Nanobody side chains at the surface of alpha-1-acid glycoprotein

The surface this nanobody covers on alpha-1-acid glycoprotein is a set of beta strands bordered by loops and helices, where nonpolar side chains mingle with polar and charged ones.

Target sequence: MALPWALAVLSLLPLLDAQDLECANTKPVPITNATLERLSGKWFYIASVFRHPKYYQSAKEIQAAFFYLTPNIMENVILLREYTTMDDQCIYNSSYLGVQRENGTLSKYEGGTQHFAYLLFTKDPKTYMFSFYPEDELNRGLVFYADKQEVTQEQLREFYEALKCMGLQGMEILYTDGKKDLCGPLEKQHEEERKKENKSSQVDT

Starting nanobody: QLQLVESGGGLVQAGGSMRLSCAASRNIQYALVGWHRQAPGKQRELVAKIVGTKTTYADSVKGRFTISRDNTKNTVYLQMNSLKVEDTAVYYCAAFTGASPDWYWGQGTQVTVSS

This is the structural model for those sequences.
Amino acid sequence: MALPWALAVLSLLPLLDAQDLECANTKPVPITNATLERLSGKWFYIASVFRHPKYYQSAKEIQAAFFYLTPNIMENVILLREYTTMDDQCIYNSSYLGVQRENGTLSKYEGGTQHFAYLLFTKDPKTYMFSFYPEDELNRGLVFYADKQEVTQEQLREFYEALKCMGLQGMEILYTDGKKDLCGPLEKQHEEERKKENKSSQVDT
Amino acid sequence: QLQLVESGGGLVQAGGSMRLSCAASRNIQYALVGWHRQAPGKQRELVAKIVGTKTTYADSVKGRFTISRDNTKNTVYLQMNSLKVEDTAVYYCAAFTGASPDWYWGQGTQVTVSS
């Protein structure tokens, strides 16, 4: 006489497990040396959602952006070089991100305040996300990055699933447009400057 | 971290001139830097901005104010000429430096234009 209730309970357990697994990519994991090595290189700012109007208005002005991450594994910092197209001009900045390995966070000190983002990986090693203020319903945001400006629908699906898991579904998604990039010339200039400095520090004479 | 410090404000008679300075703690030659102002009981408004070689001005100050940058001093200037009483406000320097969608703000400097 109790079999109908037992079967109902069993049919719910797999659903709960599947739902937990579907949102696992929005949970931070410890940052390892392999994690930092994976982050090394050039990345593109693809899409974002921000709940707070302050961050939304700033993100809305970004036409295109890419950046370089250079981890220093021994010092637990990452050199960040950002190239942002805004107002039809190229903006450039160089700064350091702090690494909190056990927390799964990266941090940046700006305006007298530390800012933290959870580093979230996708199943695709060519994409990742930053989760901002995930426990603060009013301030939370999610940013999607890729190793190329053009991304596949499969890559974007992981971003959309993370938005659902964070309660950001239905909010406006702000996309960048790589065709608007104006930072190519400055990137090339900096690349030539680094080549000259590397030759000087090698000292061939 | 980027810090911005405004200076050069004070009292000036109408028709006079004044130059504001915004000193940055590091190189800002590739940043978007703007001057904003807030008069009593009014909303803060953009007055002028500079990014690269491009300058932009609010209509109320066009032809009277000039924004410029000295990258050797990490400083952005606002030259204010032909000042009017309605230019009385606290003037704030602000910078936007990258994909982090927030602005750096200075503490502000008071400009008072007397008749």
């Amino acid at each position: 006489m109790a079999l109908p209730w037992a079967l109902a309970v069993l049919s719910l357990l797999p659903l709960l497990d599947a739902q937990d697994l579907e949102c696992a990519n929005t949970k931070p994991v410890p940052i390892t040396n392999a994690t930092l090595e994976r982050l090394s290189g050039k990345w593109f700012y693809i899409a974002s959602v921000f709940r707070h109007p302050k961050y939304y208005q700033s993100a809305k002005e970004i036409q295109a952006a890419f950046f370089y991450l250079t981890p220093n594994i021994m010092e637990n910092v990452i050199l960040l070089r950002e190239y942002t197209t805004m107002d039809d001009q190229c903006i450039y900045n160089s700064s350091y991100l702090g690494v909190q390995r056990e927390n799964g966070t990266l941090s940046k000190y700006e305006g007298g305040t530390q800012h933290f983002a959870y580093l979230l990986f996708t199943k695709d090693p060519k994409t990742y996300m930053f989760s901002f203020y995930p426990e603060d319903e009013l301030n939370r945001g999610l940013v999607f990055y890729a190793d190329k400006q053009e991304v596949t629908q499969e890559q974007l699906r992981e971003f959309y699933e993370a938005l659902k898991c964070m309660g950001l579904q239905g909010m406006e998604i702000l996309y960048t447009d790589g065709k608007k990039d104006l930072c190519g010339p400055l990137e090339k200039q900096h690349e030539e400057e680094r080549k000259k400095e590397n030759k000087s520090s090698q000292v061939d004479t | 971290q980027l810090q911005l410090v405004e200076s050069g404000g004070g009292l000036v008679q109408a028709g006079g001139s004044m130059r504001l300075s915004c000193a940055a703690s590091r190189n800002i030659q590739y940043a978007l830097v703007g001057w904003h102002r807030q008069a009593p009981g009014k909303q803060r408004e953009l007055v002028a901005k500079i990014v690269g070689t491009k300058t932009t001005y609010a209509d109320s100050v066009k032809g009277r104010f000039t924004i410029s940058r000295d990258n050797t001093k990490n400083t952005v200037y606002l030259q204010m000429n032909s000042l009017k009483v309605e230019d009385t406000a606290v003037y704030y320097c602000a910078a936007f430096t990258g994909a982090s969608p927030d602005w750096y703000w200075g503490q502000g400097t008071q400009v008072t234009v007397s008749s």

Residues are numbered sequentially along each chain, not by an antibody scheme. Every structure here, and every gain, loss or tie, is computed rather than measured. Each design is built on and compared with the current lead, initially the starting nanobody.

What does A31L do in CDR1, where the binder's Ala31 only grazes the target's Ile91 and Tyr92?

Result: The predicted effect is strongly positive, and this design becomes the current lead. Leu31 rests against target Asn93, while binder Val51 gains contact with target Ile91. The longer side chain probably fills space that alanine leaves empty.

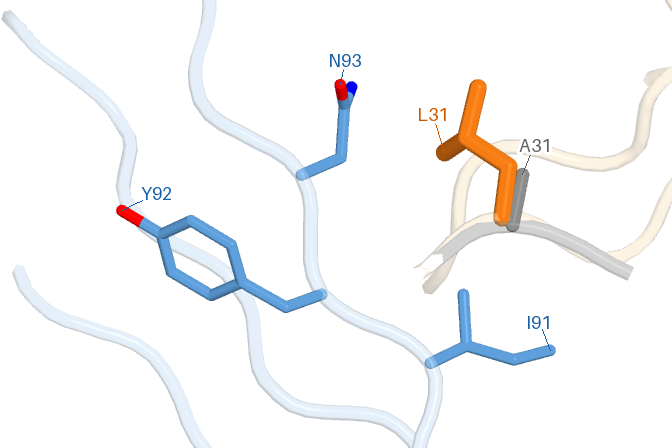
A31L beside target Ile91, Tyr92 and Asn93, with the old side chain gray, the new one orange and target residues blue. Each close-up shows one of several predicted models, with close polar atoms joined by dashes; the text counts only contacts that most of the models share.

How does L32A/T55L fare, given that binder Leu32 touches target Met86 and Ile91, while Thr55 in CDR2 has no steady partner?

Result: The pair is predicted to be beneficial, and both changes join the current lead. Ala32 keeps the same partners, and Leu55 finds none. Binder Lys49 gains a salt bridge to target Glu61, binder Val51 trades target Ile91 for Met86 and Asp87, and binder Lys54 loses a hydrogen bond. The smaller alanine may let CDR2 settle differently, though neither change is tested alone.

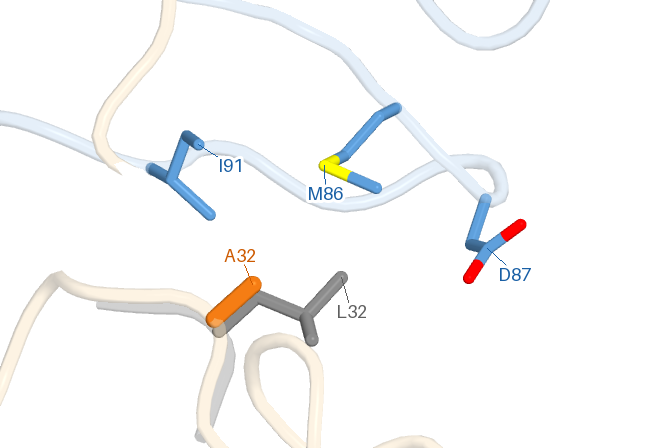
L32A with target Met86, Asp87 and Ile91.

Binder Val51 lies against target Met86, Asp87 and Gln89, and Phe96 in CDR3 against target Ile62, Met86 and Ile91. What follows from V51A/F96V?

Result: This design is predicted to be strongly deleterious. Ala51 keeps only target Gln89, and Val96 only target Met86. Together, the shorter side chains probably leave a nonpolar patch poorly covered.

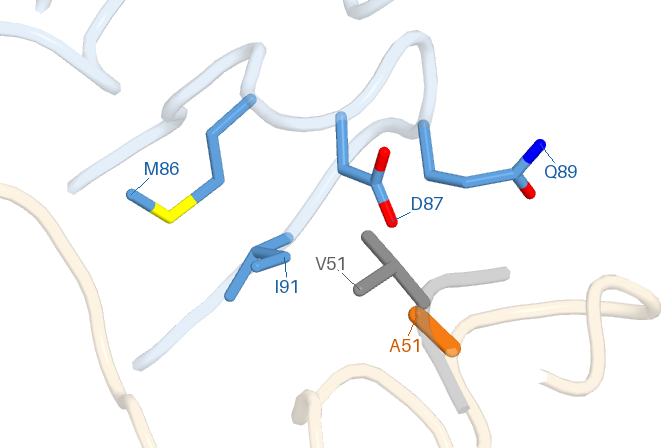
V51A with target Met86, Asp87, Gln89 and Ile91.

What about F96L/A99Y, which replaces the same phenylalanine along with binder Ala99, whose backbone hydrogen-bonds to target Glu82?

Result: The predicted effect is large and negative. Tyr99 keeps the backbone bond and reaches target Phe67, Leu80 and Tyr145, but Leu96 retains only target Met86. Loss of the phenylalanine ring, crowding by tyrosine, or both could be responsible.

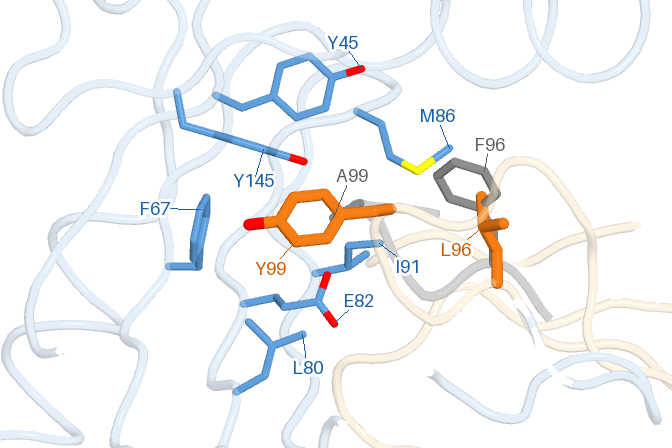
F96L/A99Y with target Phe67, Leu80, Glu82, Met86, Ile91 and Tyr145.

Binder Lys49 forms salt bridges with target Glu61 and Asp87. What does K49R do?

Result: The change is predicted to be neutral and is not kept. Arg49 makes the same bridges, suggesting that either positive side chain suits these acids.

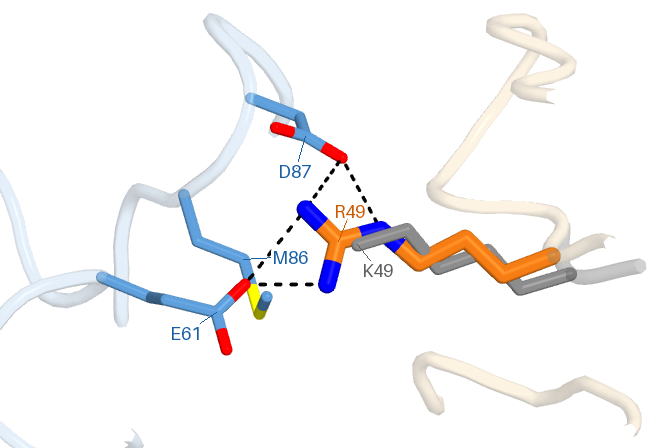
K49R with target Glu61, Met86 and Asp87.

How does L31F/S100R compare, when binder Leu31 touches target Asn93 and binder Ser100 just brushes target Lys108?

Result: No clear change is predicted, so the current lead stands. Phe31 still meets Asn93. Arg100 lies along target Tyr55, His115, Phe132 and Tyr133, hydrogen-bonding to His115 and Tyr133. The contacts do not explain why this brings no gain.

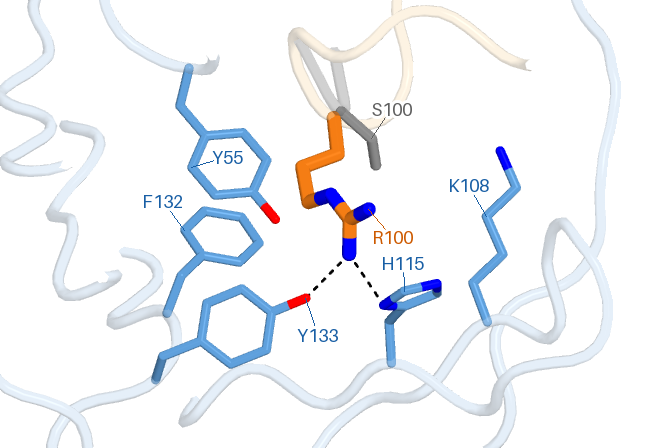
S100R with target Tyr55, Lys108, His115, Phe132 and Tyr133.

Binder Phe96 covers target Ile62, Met86 and Ile91, while binder Asp102 forms a salt bridge with the target's Lys54 and touches its Tyr55. What comes of F96W/D102L?

Result: The pair is predicted to be deleterious. Trp96 has no lasting target contact, and Leu102 exchanges the aspartate's partners for target His115. The larger ring may fit poorly, and the lost charge pairing may also matter.

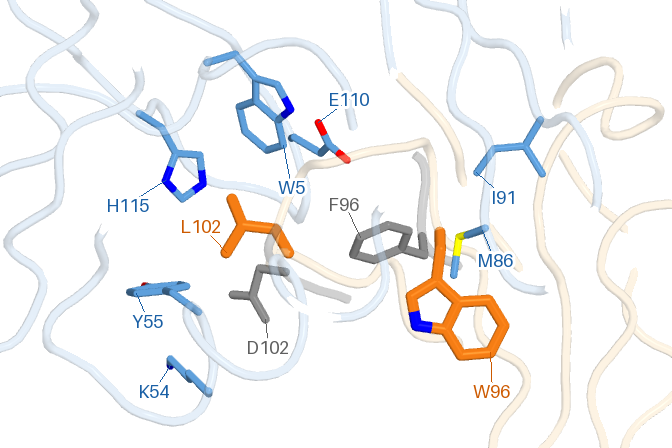
F96W/D102L with target Lys54, Tyr55, Met86, Ile91 and His115.

What happens with V51Q/G52N in CDR2, where Val51 meets target Met86, Asp87 and Gln89, and Gly52 scarcely reaches that glutamine?

Result: A strongly negative effect is predicted. Gln51 hydrogen-bonds to the backbone of target Met86, and Asn52 to target Gln89. However, binder Lys49 loses target Glu61, binder Thr53 loses its backbone bond to Gln89, and binder Phe96 loses target Ile91. The bulkier polar pair seems to displace its neighbours.

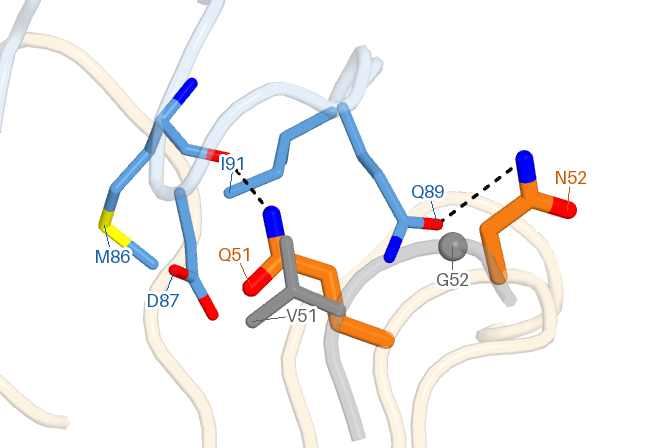
V51Q/G52N with target Met86, Asp87, Gln89 and Ile91.

In CDR3, Thr97 touches target Asn93, and Pro101 sits against target Phe50, Ser58 and Ala59, with a backbone hydrogen bond to Ser58. How does T97V/P101I fare?

Result: The predicted effect is neutral, and neither change is kept. Val97, similar in shape to threonine, preserves the Asn93 contact. Ile101 loses Ser58 but holds Phe50 and Ala59, which may provide comparable nonpolar contact.

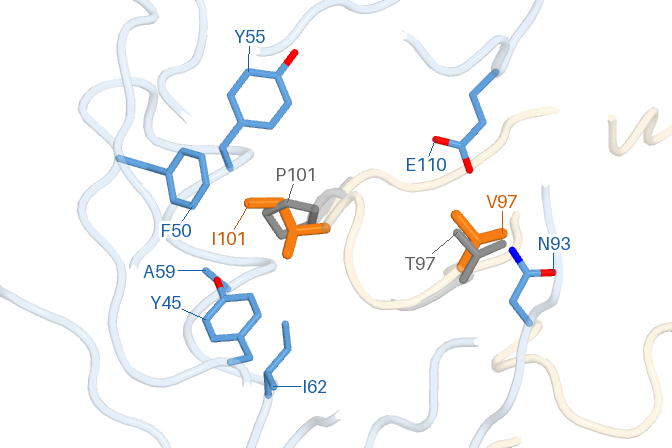
T97V/P101I with target Phe50, Tyr55, Ala59, Ile62 and Asn93.

What does P101W/Y104R do, replacing that proline together with binder Tyr104, which lies over target Glu110 and Gly111?

Result: Here the predicted effect is negative. Arg104 forms a salt bridge with Glu110, but Trp101 leaves the proline's site for target Lys108, His115 and Phe132. Tryptophan may be too large for the original site, although the two changes cannot be separated.

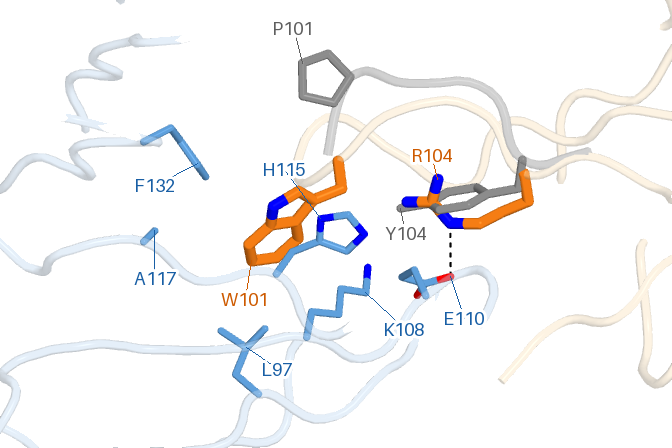
P101W/Y104R with target Lys108, Glu110, His115 and Phe132, the old binder overlaid on the new pose.

Binder Arg26 hydrogen-bonds to target Asn93, and binder Lys49 pairs with target Glu61 and Asp87. What follows from R26Q/K49H?

Result: The design is predicted to be deleterious. Gln26 keeps its bond, whereas His49 offers only a hydrogen bond to Asp87. A short, mostly uncharged histidine is a plausible cause, even though binder Lys54 now bridges to Asp87.

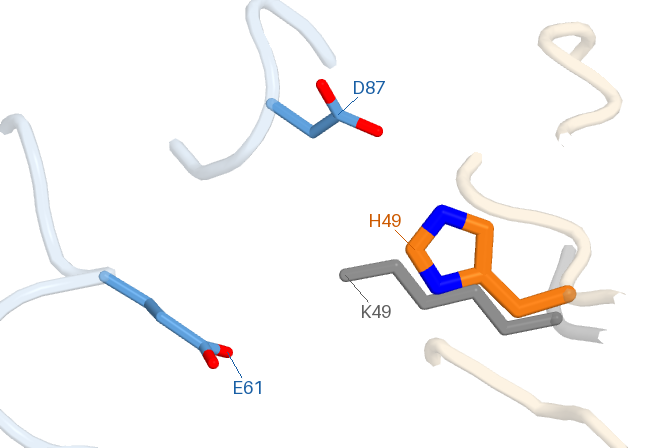
K49H with target Glu61 and Asp87.

How does R26H/T97H turn out, given that binder Arg26 and Thr97 both contact target Asn93?

Result: It is predicted to be neutral, leaving the current lead in place. His26 loses steady contact, while His97 hydrogen-bonds to target Asn93 and Lys108 and touches target Glu110. Gains and losses may cancel, or both may be minor.

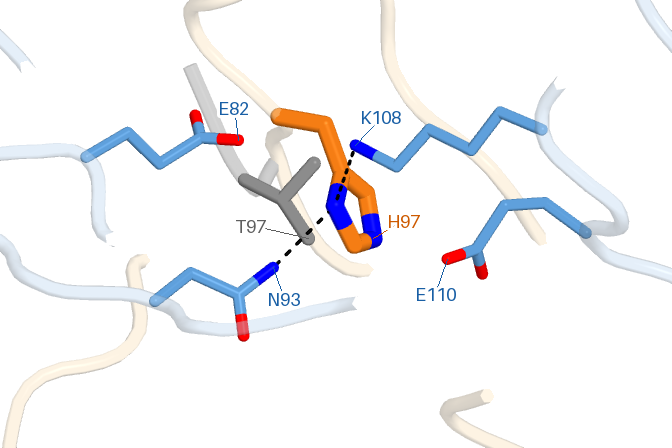
T97H with target Glu82, Asn93, Lys108 and Glu110.

Binder Gly98 makes only glancing contact with target Ile62, Glu82, Thr84 and Ile91. What does G98Y do?

Result: This single change is predicted to be strongly deleterious, although Tyr98 reaches target Leu80, Glu82 and Tyr145 and its backbone bonds to Glu82. The contacts alone do not explain the loss; the loop may need glycine's small size or flexibility.

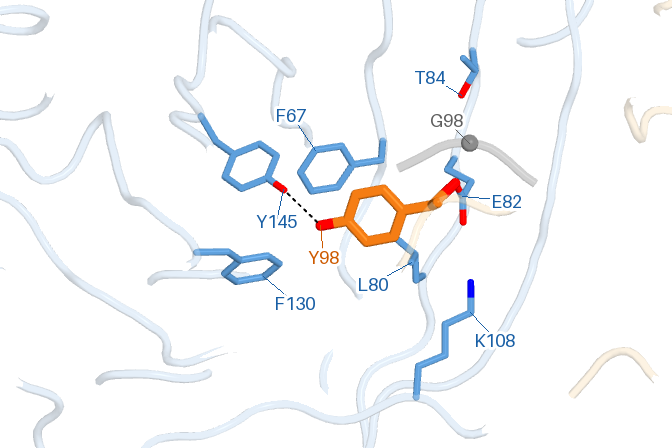
G98Y with target Leu80, Glu82, Thr84 and Tyr145.

What comes of P101L/Y104I, with binder Pro101 against target Phe50, Ser58 and Ala59, and binder Tyr104 against target Glu110 and Gly111?

Result: The predicted effect is positive, and both changes enter the current lead. Leu101 adds target Tyr55 and Ile62 to the proline's partners, while Ile104 keeps Glu110. The backbones of binder Ala99 and Ser100 gain hydrogen bonds to target Thr84 and Glu82, respectively, though binder Lys49 loses target Glu61 and binder Phe96 trades target Ile91 for Ser58. Leucine plausibly fills this largely nonpolar site better, but the credit belongs to the pair.

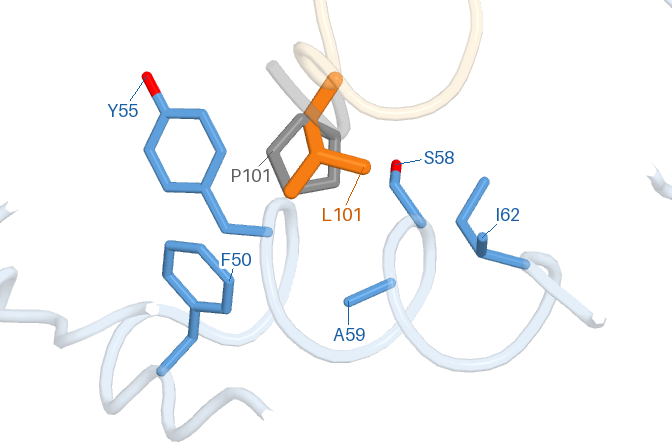
P101L with target Phe50, Tyr55, Ser58, Ala59 and Ile62.

Binder Tyr30 pairs backbone to backbone with target Tyr92, leans on target Tyr92 and Leu186, and hydrogen-bonds to target Gln189. How does Y30E compare?

Result: Essentially no change is predicted, and tyrosine stays. Glu30 bonds to target His190 in place of Gln189 and preserves the other contacts, which apparently do not require a ring.

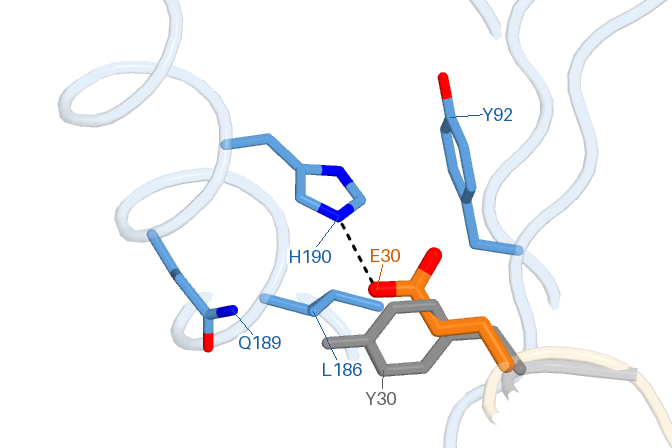
Y30E with target Tyr92, Leu186, Gln189 and His190.

Binder Val51 now touches target Asp87 and Gln89, and binder Phe96 touches target Ser58, Ile62 and Met86. What happens with V51S/F96I?

Result: The predicted effect is strongly negative. Ser51 keeps only Gln89 and Ile96 only Met86, while binder Thr53 and Ser100 lose hydrogen bonds. As with V51A/F96V, reduced nonpolar coverage is a likely reason.

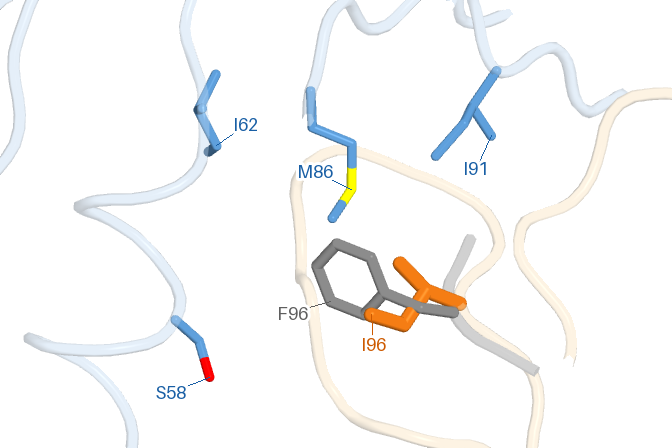
F96I with target Ser58, Ile62, Met86 and Ile91.

What does Y30R do where binder Tyr30 meets target Tyr92, Leu186 and Gln189?

Result: The change is predicted to be neutral and is not adopted. Arg30 loses the Gln189 bond but keeps the backbone pairing and its contact with Tyr92 and Leu186. Tolerance of either charge suggests that the backbone matters more here than the side chain's tip.

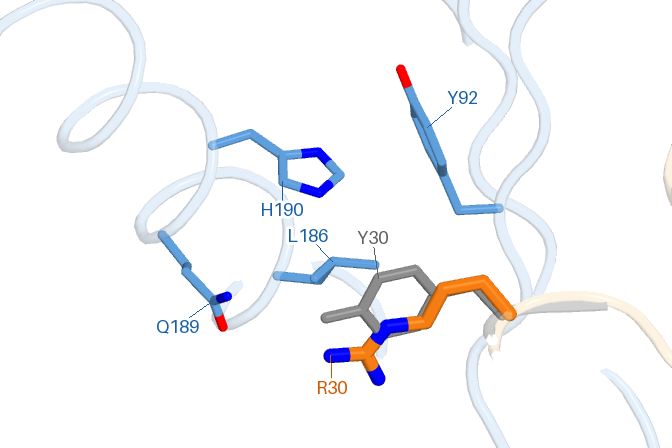
Y30R with target Tyr92, Leu186, Gln189 and His190.

The best design overall carries A31L/L32A/T55L/P101L/Y104I. Together these changes are predicted to be strongly beneficial relative to the start, and the interface is modelled with confidence.

Final nanobody: QLQLVESGGGLVQAGGSMRLSCAASRNIQYLAVGWHRQAPGKQRELVAKIVGTKLTYADSVKGRFTISRDNTKNTVYLQMNSLKVEDTAVYYCAAFTGASLDWIWGQGTQVTVSS

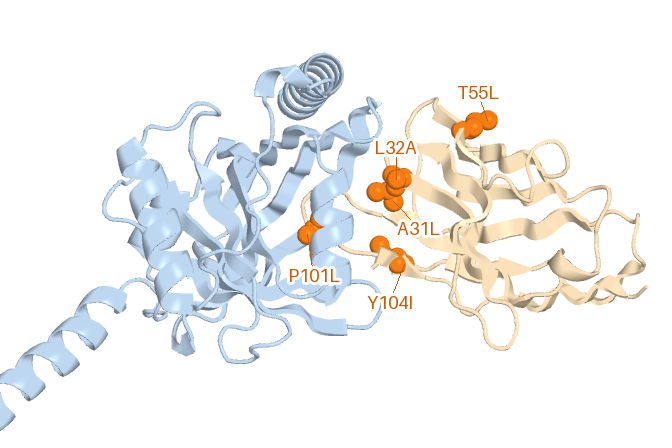
The final complex, with the target pale blue, the binder pale orange and side chains that differ from the start as orange spheres.

For this target, the predictions favor nonpolar side chains of fitting size. In CDR1, that means leucine or perhaps phenylalanine at 31 against target Asn93, the only gain traced to a single change, beside a tolerant position 30 whose backbone pairs with target Tyr92. Binder Ala32 is favored together with Leu55, and Leu101 together with Ile104, with Leu101 filling the site around target Phe50, Tyr55 and Ile62. The predictions also favor a positive side chain at binder position 49 near target Asp87, and keeping binder Val51 and Phe96 over the region around target Met86. Every design replacing either of those two fares worse, though neither is changed alone.

In the binder, the predictions argue against tyrosine at 98 and, less certainly because the changes come in pairs, against tyrosine at 99, tryptophan at 96 or 101, histidine at 49, and larger polar residues at 51 and 52. Added contacts alone do not make a better predicted binder, especially when neighbouring residues lose theirs.